# Side-chain swaps in an antibody Fv against a Treponema helix-turn-helix protein

The target was a helix-turn-helix domain-containing protein from Treponema.

Target sequence: MAVQFFSSDEIAERANVSRSAVLKWACNNDVGFLGKGVRKTYVFTEEDYERFLKRPKPGKRAKTVDNS

Starting Fv, numbered sequentially along each chain (H: heavy, L: light, with target residues unprefixed): VH: EVQLVQSGAEVKKPGESLKISCKGSGYTGTSYLIGWVRQMPGKGLEWMGIIYTHNNATRYSPSFQGQVTISADKSITTAYLQWSSLKASDTAMYYCARNPEDIGWELAYWGQGTLVTVSS VL: DIVMTQTPLSSPVTLGQPASISCRSSQSLLNSKGNNALSWLQQRPGQPPRLLIYKASNRFSGVPDRFSGSGAGTDFTLKISRVEAEDVGVYYCMQSLQFPITFGGGTKVEIK

Structure prediction before any mutation:
Amino acid sequence: MAVQFFSSDEIAERANVSRSAVLKWACNNDVGFLGKGVRKTYVFTEEDYERFLKRPKPGKRAKTVDNS
Amino acid sequence: EVQLVQSGAEVKKPGESLKISCKGSGYTGTSYLIGWVRQMPGKGLEWMGIIYTHNNATRYSPSFQGQVTISADKSITTAYLQWSSLKASDTAMYYCARNPEDIGWELAYWGQGTLVTVSS
Amino acid sequence: DIVMTQTPLSSPVTLGQPASISCRSSQSLLNSKGNNALSWLQQRPGQPPRLLIYKASNRFSGVPDRFSGSGAGTDFTLKISRVEAEDVGVYYCMQSLQFPITFGGGTKVEIK
């Protein structure tokens, strides 16, 4: 069976997290990609998404100064 | 220079299987996207799906999910579009297309097309 | 699915005159990187599609500067400043913001 993939934006929406959290995790966690350097476009599998959901989170610190 | 060369035209009968190919050249690396696009006679373009050649992960348009199989063999830089049982309504031109290295999901480089004719 | 609507369906143009093609999407194509994920394709008679414009306004390699793209959000325009005989064909907009990737219905440019 073919393995389905998702964009980083789709992952951010599904997990209800920021795009930057997804990208920061992806660059350190062996997610497939296109391009090079900081311009990578990531290709998430369902397995990658499951790994993302189980990631060690940095904790629930206050966000930026305008927590509105 | 990126080039995509597709297999030749096919004339088939309903119920027959078919696998058409798209061979790429001029790439650096083996991790890229190949998309398949249908154009029915006299009609516009329809995105069928896309494959990431590194791990063969796919994404299908809902209209084509379960109707075709997209696969790839990165060792020969070739992607495939496959039907298990053709219908007359599958008569169309089929294009493969590849993303440019630094552009996300865009379809920048196109094959010459494979005409598939399905008739009794 | 994002619906892409092109106008006009046909654009007969006198050689040397400008042509303008409109594409409207059912939702904003602005992505999280700040780019509009909108491309323009040209299909000359009997040929495969060819990428002209990506990210709404960037000309792809080898595309003449008489082709320009503009717009943002849901409204986009392709302009040909002076139509040449080789510009005859069908032009499609394409969104690549989200799957499935979708195309406009096409605009036929022809010389009258």

All structures and outcomes here came from computed predictions of the interface, and no affinity was measured.

## H:Tyr52Gln/H:Ala57Asn

H:Tyr52Gln/H:Ala57Asn was predicted to bind more weakly than the starting Fv, which served as the first reference. In CDR-H2, H:Tyr52 had rested against the target's Phe5, Gly32, Phe33, Leu34 and Val43 and hydrogen bonded to the Phe33 backbone, while H:Ala57 had touched Val3 and Phe5.

The candidate could not be placed reliably on the target. Polar amides probably suited this largely hydrophobic surface poorly, although the loss could not be assigned to either swap alone.

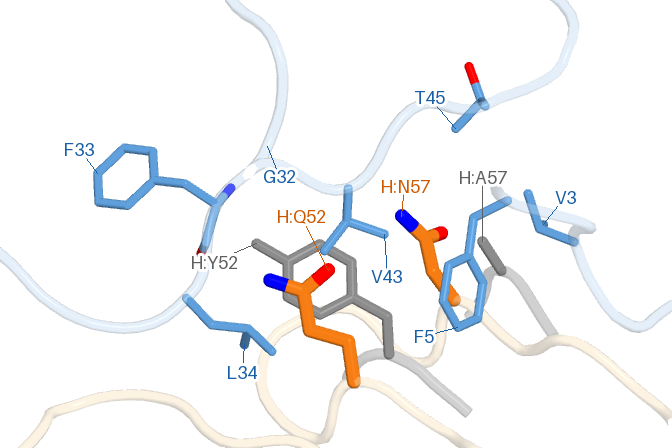
H:Tyr52Gln/H:Ala57Asn near Val3, Phe5, Phe33 and Leu34, with old side chains gray, new ones orange and target residues blue. In every panel, a dashed line is a polar contact in that particular model; a bond that most other predictions lack is treated as absent in the text.

## H:Asp102Ile

H:Asp102Ile left predicted binding about the same. The CDR-H3 aspartate had only grazed Arg39, and isoleucine found no consistent partner, so the acid seemed to contribute little.

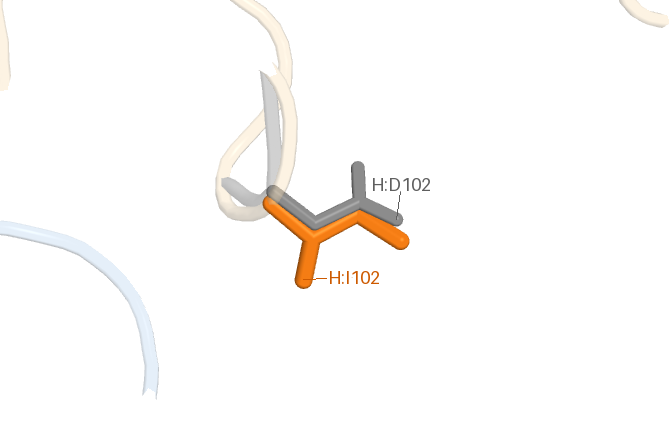
H:Asp102Ile, with no target residue near enough to be drawn.

## H:Ser31Asn/H:Asn99Thr

By the score, H:Ser31Asn/H:Asn99Thr was level with the reference. Before and after, H:31 in CDR-H1 brushed Phe33 and Leu34, and H:99 in CDR-H3 brushed Leu34. Exchanging small polar residues apparently added nothing at these margins, and H:Tyr52 lost its contact with Phe5 at no evident cost.

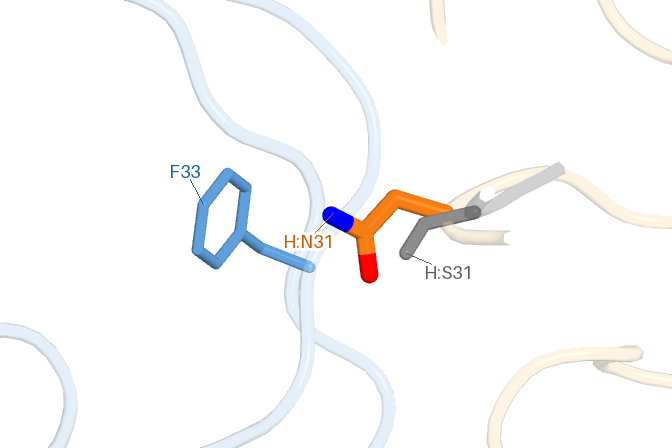
H:Ser31Asn beside the target's Phe33.

## L:Ser32Thr

The predicted effect of L:Ser32Thr was neutral. The CDR-L1 serine had hydrogen bonded to Asp9 and Arg19 on the target's helices, whereas threonine kept only the bond and packing with Arg19. Elsewhere, the H:Gly104 backbone gained a hydrogen bond to Thr41, and L:Lys55 no longer sat near the similarly charged Arg39. These small changes may have offset one another.

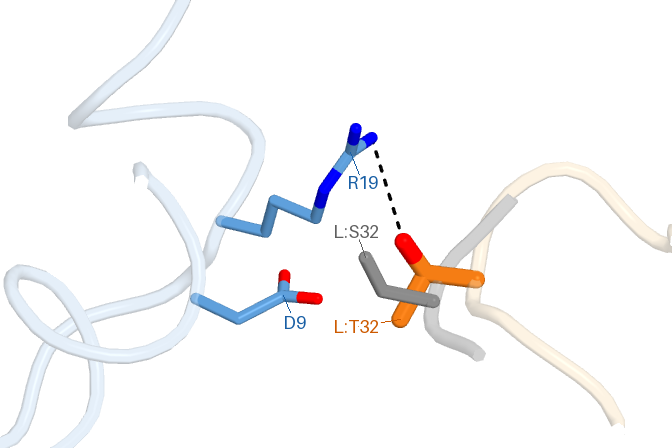
L:Ser32Thr with the target's Asp9 and Arg19.

## L:Phe99Pro

L:Phe99Pro was inferior by the score. The CDR-L3 phenylalanine had been one of several side chains surrounding Phe5, together with H:Leu33, H:Ile50 and H:Trp105, and the proline candidate gave no dependable binding geometry. Proline removed an aromatic surface and restricted the backbone, either of which could have disturbed that pocket.

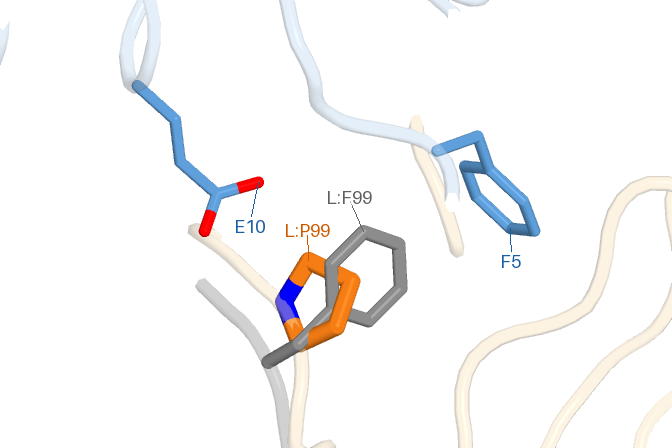
L:Phe99Pro near the target's Phe5 and Glu10.

## H:Tyr32Trp/H:Tyr52Arg

H:Tyr32Trp/H:Tyr52Arg had a negative predicted effect. H:Tyr32 had made only glancing contact with Leu34, whereas H:Tyr52 had covered the Gly32 to Leu34 stretch, Phe5 and Val43. The new complex was too uncertain to read contacts from.

Both candidates that replaced H:Tyr52 fell behind, suggesting that its ring fitted this patch better than a flexible polar or charged chain. Each carried a second swap, however, and the bulkier tryptophan may have contributed here.

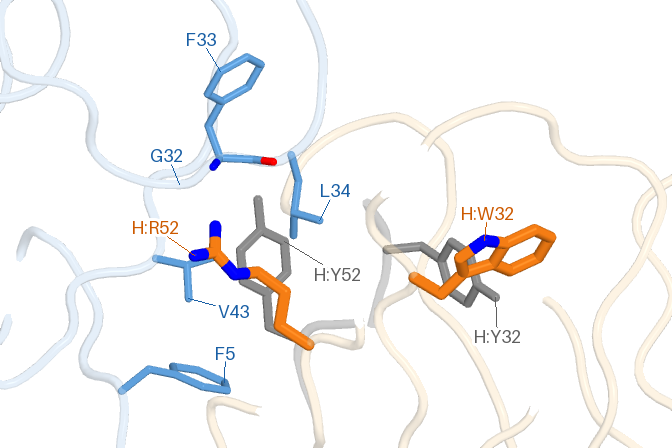
H:Tyr32Trp/H:Tyr52Arg laid onto the reference pose, near Phe5, Phe33, Leu34 and Val43.

## H:Asn56Ser/H:Trp105Phe

H:Asn56Ser/H:Trp105Phe was predicted to bind about as tightly as the reference. Either residue at H:56 just reached Val3. At H:105 in CDR-H3, phenylalanine retained the tryptophan's contacts with Phe5, Ser7 and Thr41 but missed Val43.

Packing of H:Tyr52 on Phe5 and of L:Lys33 on Arg19 also disappeared, as did the close approach of L:Lys55 to Arg39. The smaller ring appeared to do most of the tryptophan's job.

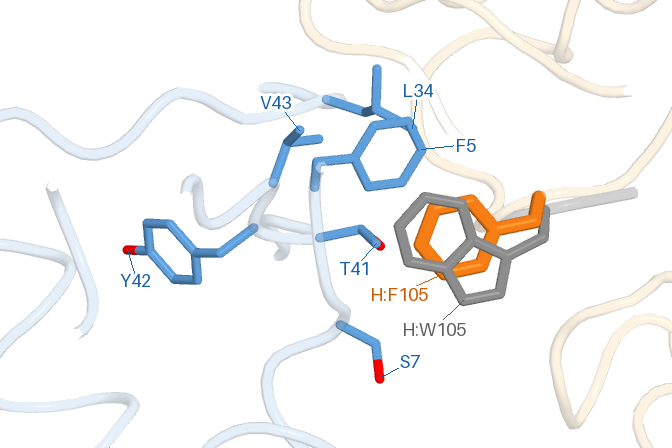
H:Trp105Phe among the target's Phe5, Ser7, Thr41 and Val43.

## H:Arg59Gln

With H:Arg59Gln, the Fv was predicted to bind more weakly. This CDR-H2 arginine had lain along Gln4 and Phe5, hydrogen bonded to the Phe5 backbone and formed a salt bridge with Glu10. No trustworthy pose emerged for the candidate. Glutamine is shorter and uncharged, so losing reach and the salt bridge was a plausible cause.

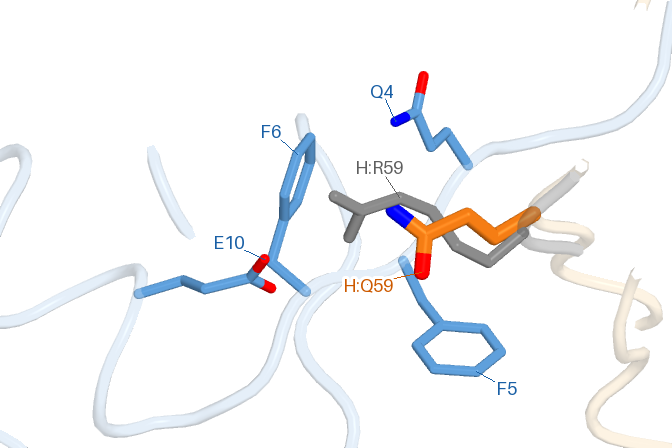
H:Arg59Gln laid onto the reference pose, beside Gln4, Phe5, Phe6 and Glu10.

## H:Thr58Tyr

H:Thr58Tyr made no appreciable difference to the score. Threonine had paired with Val3 and Phe5 through main-chain hydrogen bonds, which tyrosine preserved while adding packing against Ala2, Val3 and Gln4. Meanwhile H:Tyr52 lost its packing with Phe5 and Phe33, possibly cancelling any benefit.

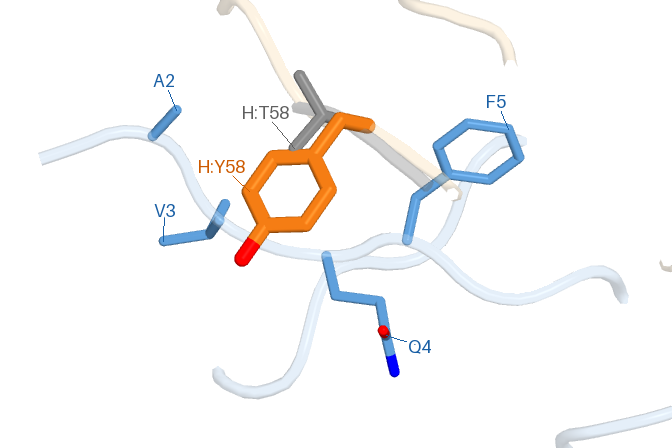
H:Thr58Tyr alongside the target's Ala2, Val3, Gln4 and Phe5.

## H:Trp105Phe

On its own, H:Trp105Phe was again neutral by the score. The ring still met Phe5, Ser7 and Thr41 and gave up Val43, while the H:Gly104 backbone picked up a hydrogen bond to Thr41. This isolated the swap and indicated that either aromatic residue could serve.

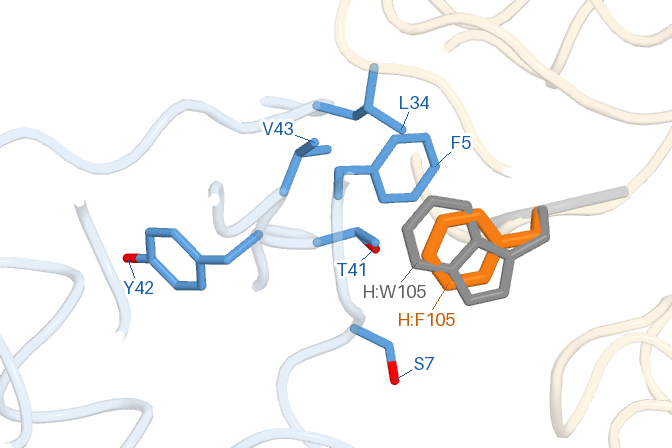
The single swap H:Trp105Phe, with Phe5, Ser7, Thr41 and Val43.

## H:Thr58Phe

H:Thr58Phe scored on a par with the reference. Like tyrosine, phenylalanine kept the main-chain bonds and covered Ala2 to Gln4. H:Asp102 gained packing and a backbone hydrogen bond with Arg39, and H:Tyr52 lost touch with Phe5. With three side chains performing alike, the backbone pairing looked like the important feature of H:58.

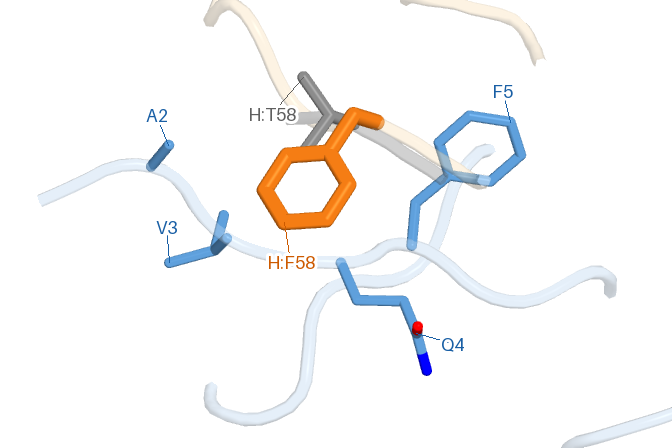
H:Thr58Phe next to the target's Ala2 to Phe5 segment.

## H:Tyr32Phe/L:Ser32Gly

Predicted binding was essentially unchanged by H:Tyr32Phe/L:Ser32Gly. Phenylalanine skimmed Leu34 just as tyrosine had. Glycine gave up the serine's hydrogen bonds to Asp9 and Arg19, retaining only faint contact, and H:Tyr52 again lost Phe5. Those bonds were perhaps worth little because water could replace them. The starting Fv remained the reference.

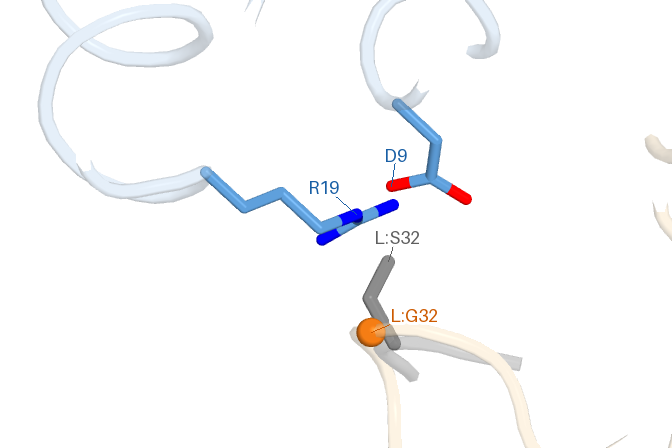
L:Ser32Gly opposite the target's Asp9 and Arg19.

## H:Glu101Ser/L:Lys33Glu

H:Glu101Ser/L:Lys33Glu was superior by the score and became the reference. In CDR-L1, L:Lys33 had pressed a positive charge against Arg19, and glutamate kept the packing while forming a salt bridge. In CDR-H3, H:Glu101 had made a main-chain hydrogen bond with Gly35, whereas serine had no persistent contact.

The H:Gly104 backbone also bonded to Thr41, and L:Lys55 was no longer close to Arg39. Turning repulsion into attraction at Arg19 was the likeliest explanation, though neither swap was tested alone.

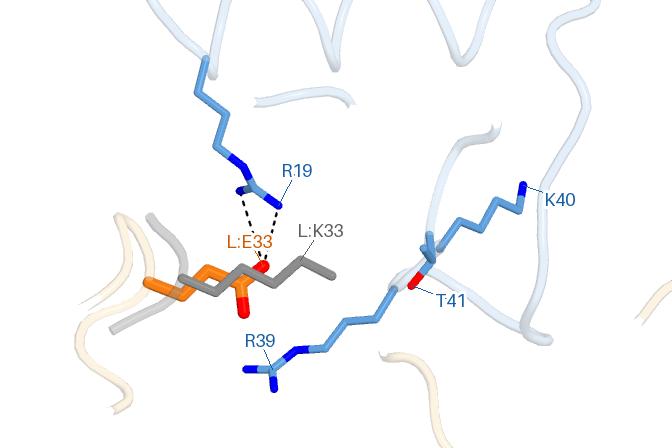
L:Lys33Glu with the target's Arg19, Arg39, Lys40 and Thr41.

## H:Trp105Pro

H:Trp105Pro was predicted to bind far more weakly than the new reference. Tryptophan had leaned on Phe5, Ser7 and Thr41, and without it the complex could not be modelled with confidence. Since phenylalanine had been tolerated earlier, the damage probably came from losing the aromatic ring altogether, from proline distorting CDR-H3, or both.

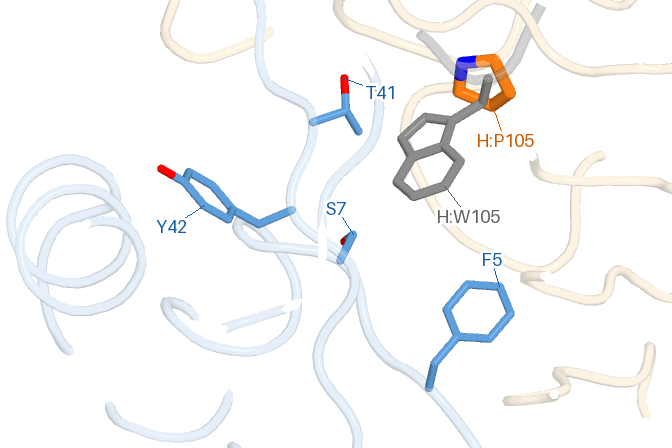
H:Trp105Pro near the target's Phe5, Ser7, Thr41 and Tyr42.

## H:Gly104Lys

The predicted effect of H:Gly104Lys was strongly negative. Glycine had brought its backbone close enough to hydrogen bond with Thr41, and the lysine candidate had no reliable pose. A long side chain may not have fitted, or the loop may have needed glycine's conformational freedom. A positive charge near Arg19 could also have hurt.

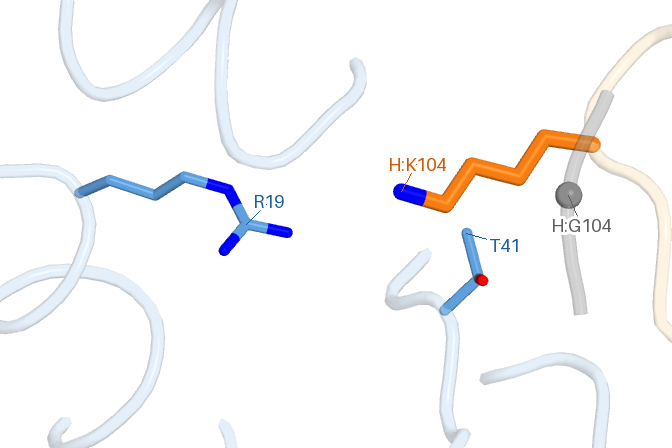
H:Gly104Lys with the target's Arg19 and Thr41.

## H:Ser31Met/H:Ser101Glu

H:Ser31Met/H:Ser101Glu was predicted to bind more tightly, and both swaps were carried forward. Methionine settled against Phe33, which serine, and earlier asparagine, had only brushed. The restored H:Glu101 lightly touched Gly35. In addition, H:Thr58 gained a hydrogen bond to the Val3 backbone, and H:Trp105 reached Leu34 and Val43.

A longer hydrophobic chain plausibly suited Phe33, and an acid suited the basic loop containing Lys36, but their shares could not be separated. The result also suggested that the previous gain had come from L:Lys33Glu.

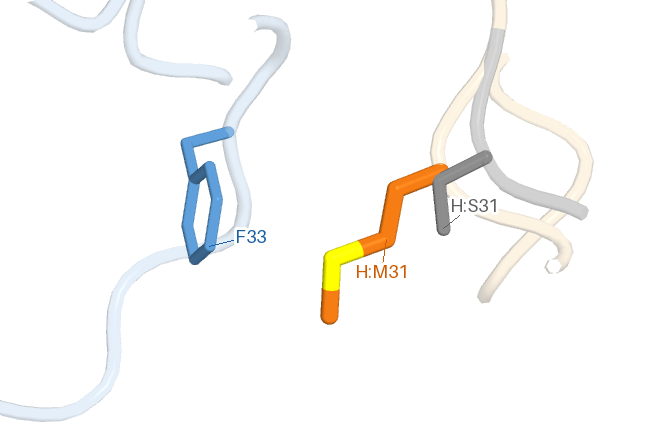
H:Ser31Met beside the target's Phe33.

## H:Ile103Tyr

H:Ile103Tyr had a positive predicted effect and joined the reference. Both side chains lay against Arg39 and Lys40, so the contact partners alone did not explain the gain. Tyrosine may have offered these long cationic residues a broader face, with scope for cation–π interactions and a hydroxyl for hydrogen bonding.

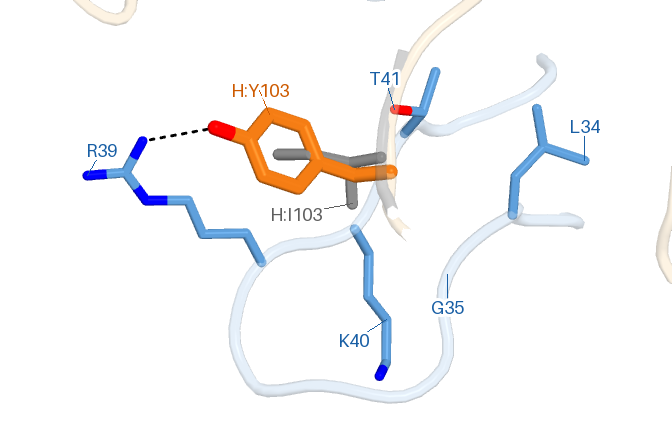
H:Ile103Tyr near the target's Leu34, Gly35, Arg39 and Lys40.

## H:Ile50Val

H:Ile50Val was superior to the reference by the score and was kept. Valine touched Phe5 just as isoleucine had, leaving no obvious explanation in the contacts. Being one carbon smaller, it may have let the target's ring sit more comfortably in a pocket that stayed hydrophobic.

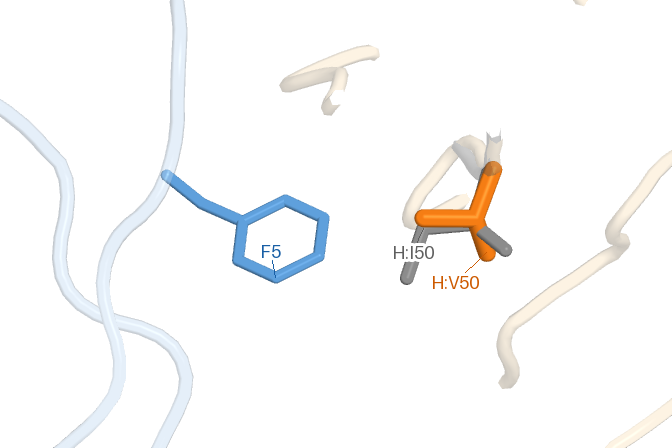
H:Ile50Val next to the target's Phe5.

## The final Fv and what the predictions favored

The best design carried H:Ser31Met/H:Ile50Val/H:Ile103Tyr/L:Lys33Glu and was far superior to the start by the score. In its confidently modelled interface, H:Tyr103 hydrogen bonded to Arg39, and H:Glu101 held Lys36 through a main-chain bond and a salt bridge.

Final sequence: VH: EVQLVQSGAEVKKPGESLKISCKGSGYTGTMYLIGWVRQMPGKGLEWMGVIYTHNNATRYSPSFQGQVTISADKSITTAYLQWSSLKASDTAMYYCARNPEDYGWELAYWGQGTLVTVSS VL: DIVMTQTPLSSPVTLGQPASISCRSSQSLLNSEGNNALSWLQQRPGQPPRLLIYKASNRFSGVPDRFSGSGAGTDFTLKISRVEAEDVGVYYCMQSLQFPITFGGGTKVEIK

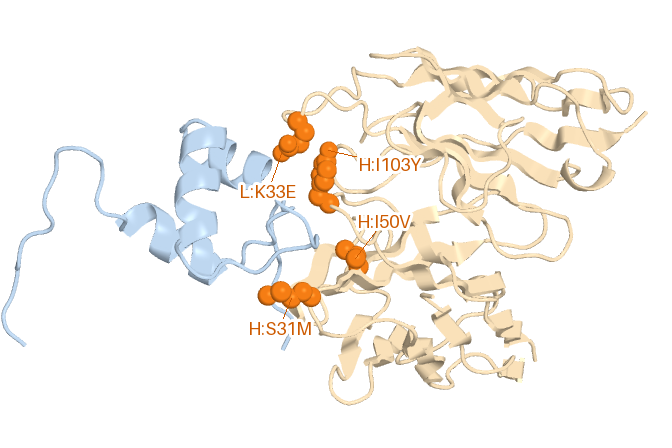
The final complex, with the target pale blue, the Fv pale orange and side chains that differ from the start as orange spheres.

The predictions favored a hydrophobic enclosure for Phe5, built from H:Leu33, H:Val50, H:Ala57, L:Phe99 and an aromatic residue at H:105. Beside it, the H:58 backbone paired with the target's N-terminal segment, while H:Tyr52 and H:Met31 covered the patch around Phe33. Around that core, they favored complementary charges, with H:Arg59 at Glu10, L:Glu33 at Arg19 and H:Glu101 at Lys36, along with tyrosine at H:103 against Arg39 and Lys40 and glycine at H:104 beside Thr41.

The swaps tried at H:56, H:58, H:99, H:102 and L:32 made little difference. The predictions argued against proline at H:105 or L:99, lysine at H:104 and glutamine at H:59. Less directly, from paired swaps, they also disfavored polar or charged replacements for H:Tyr52 and a positive charge facing Arg19.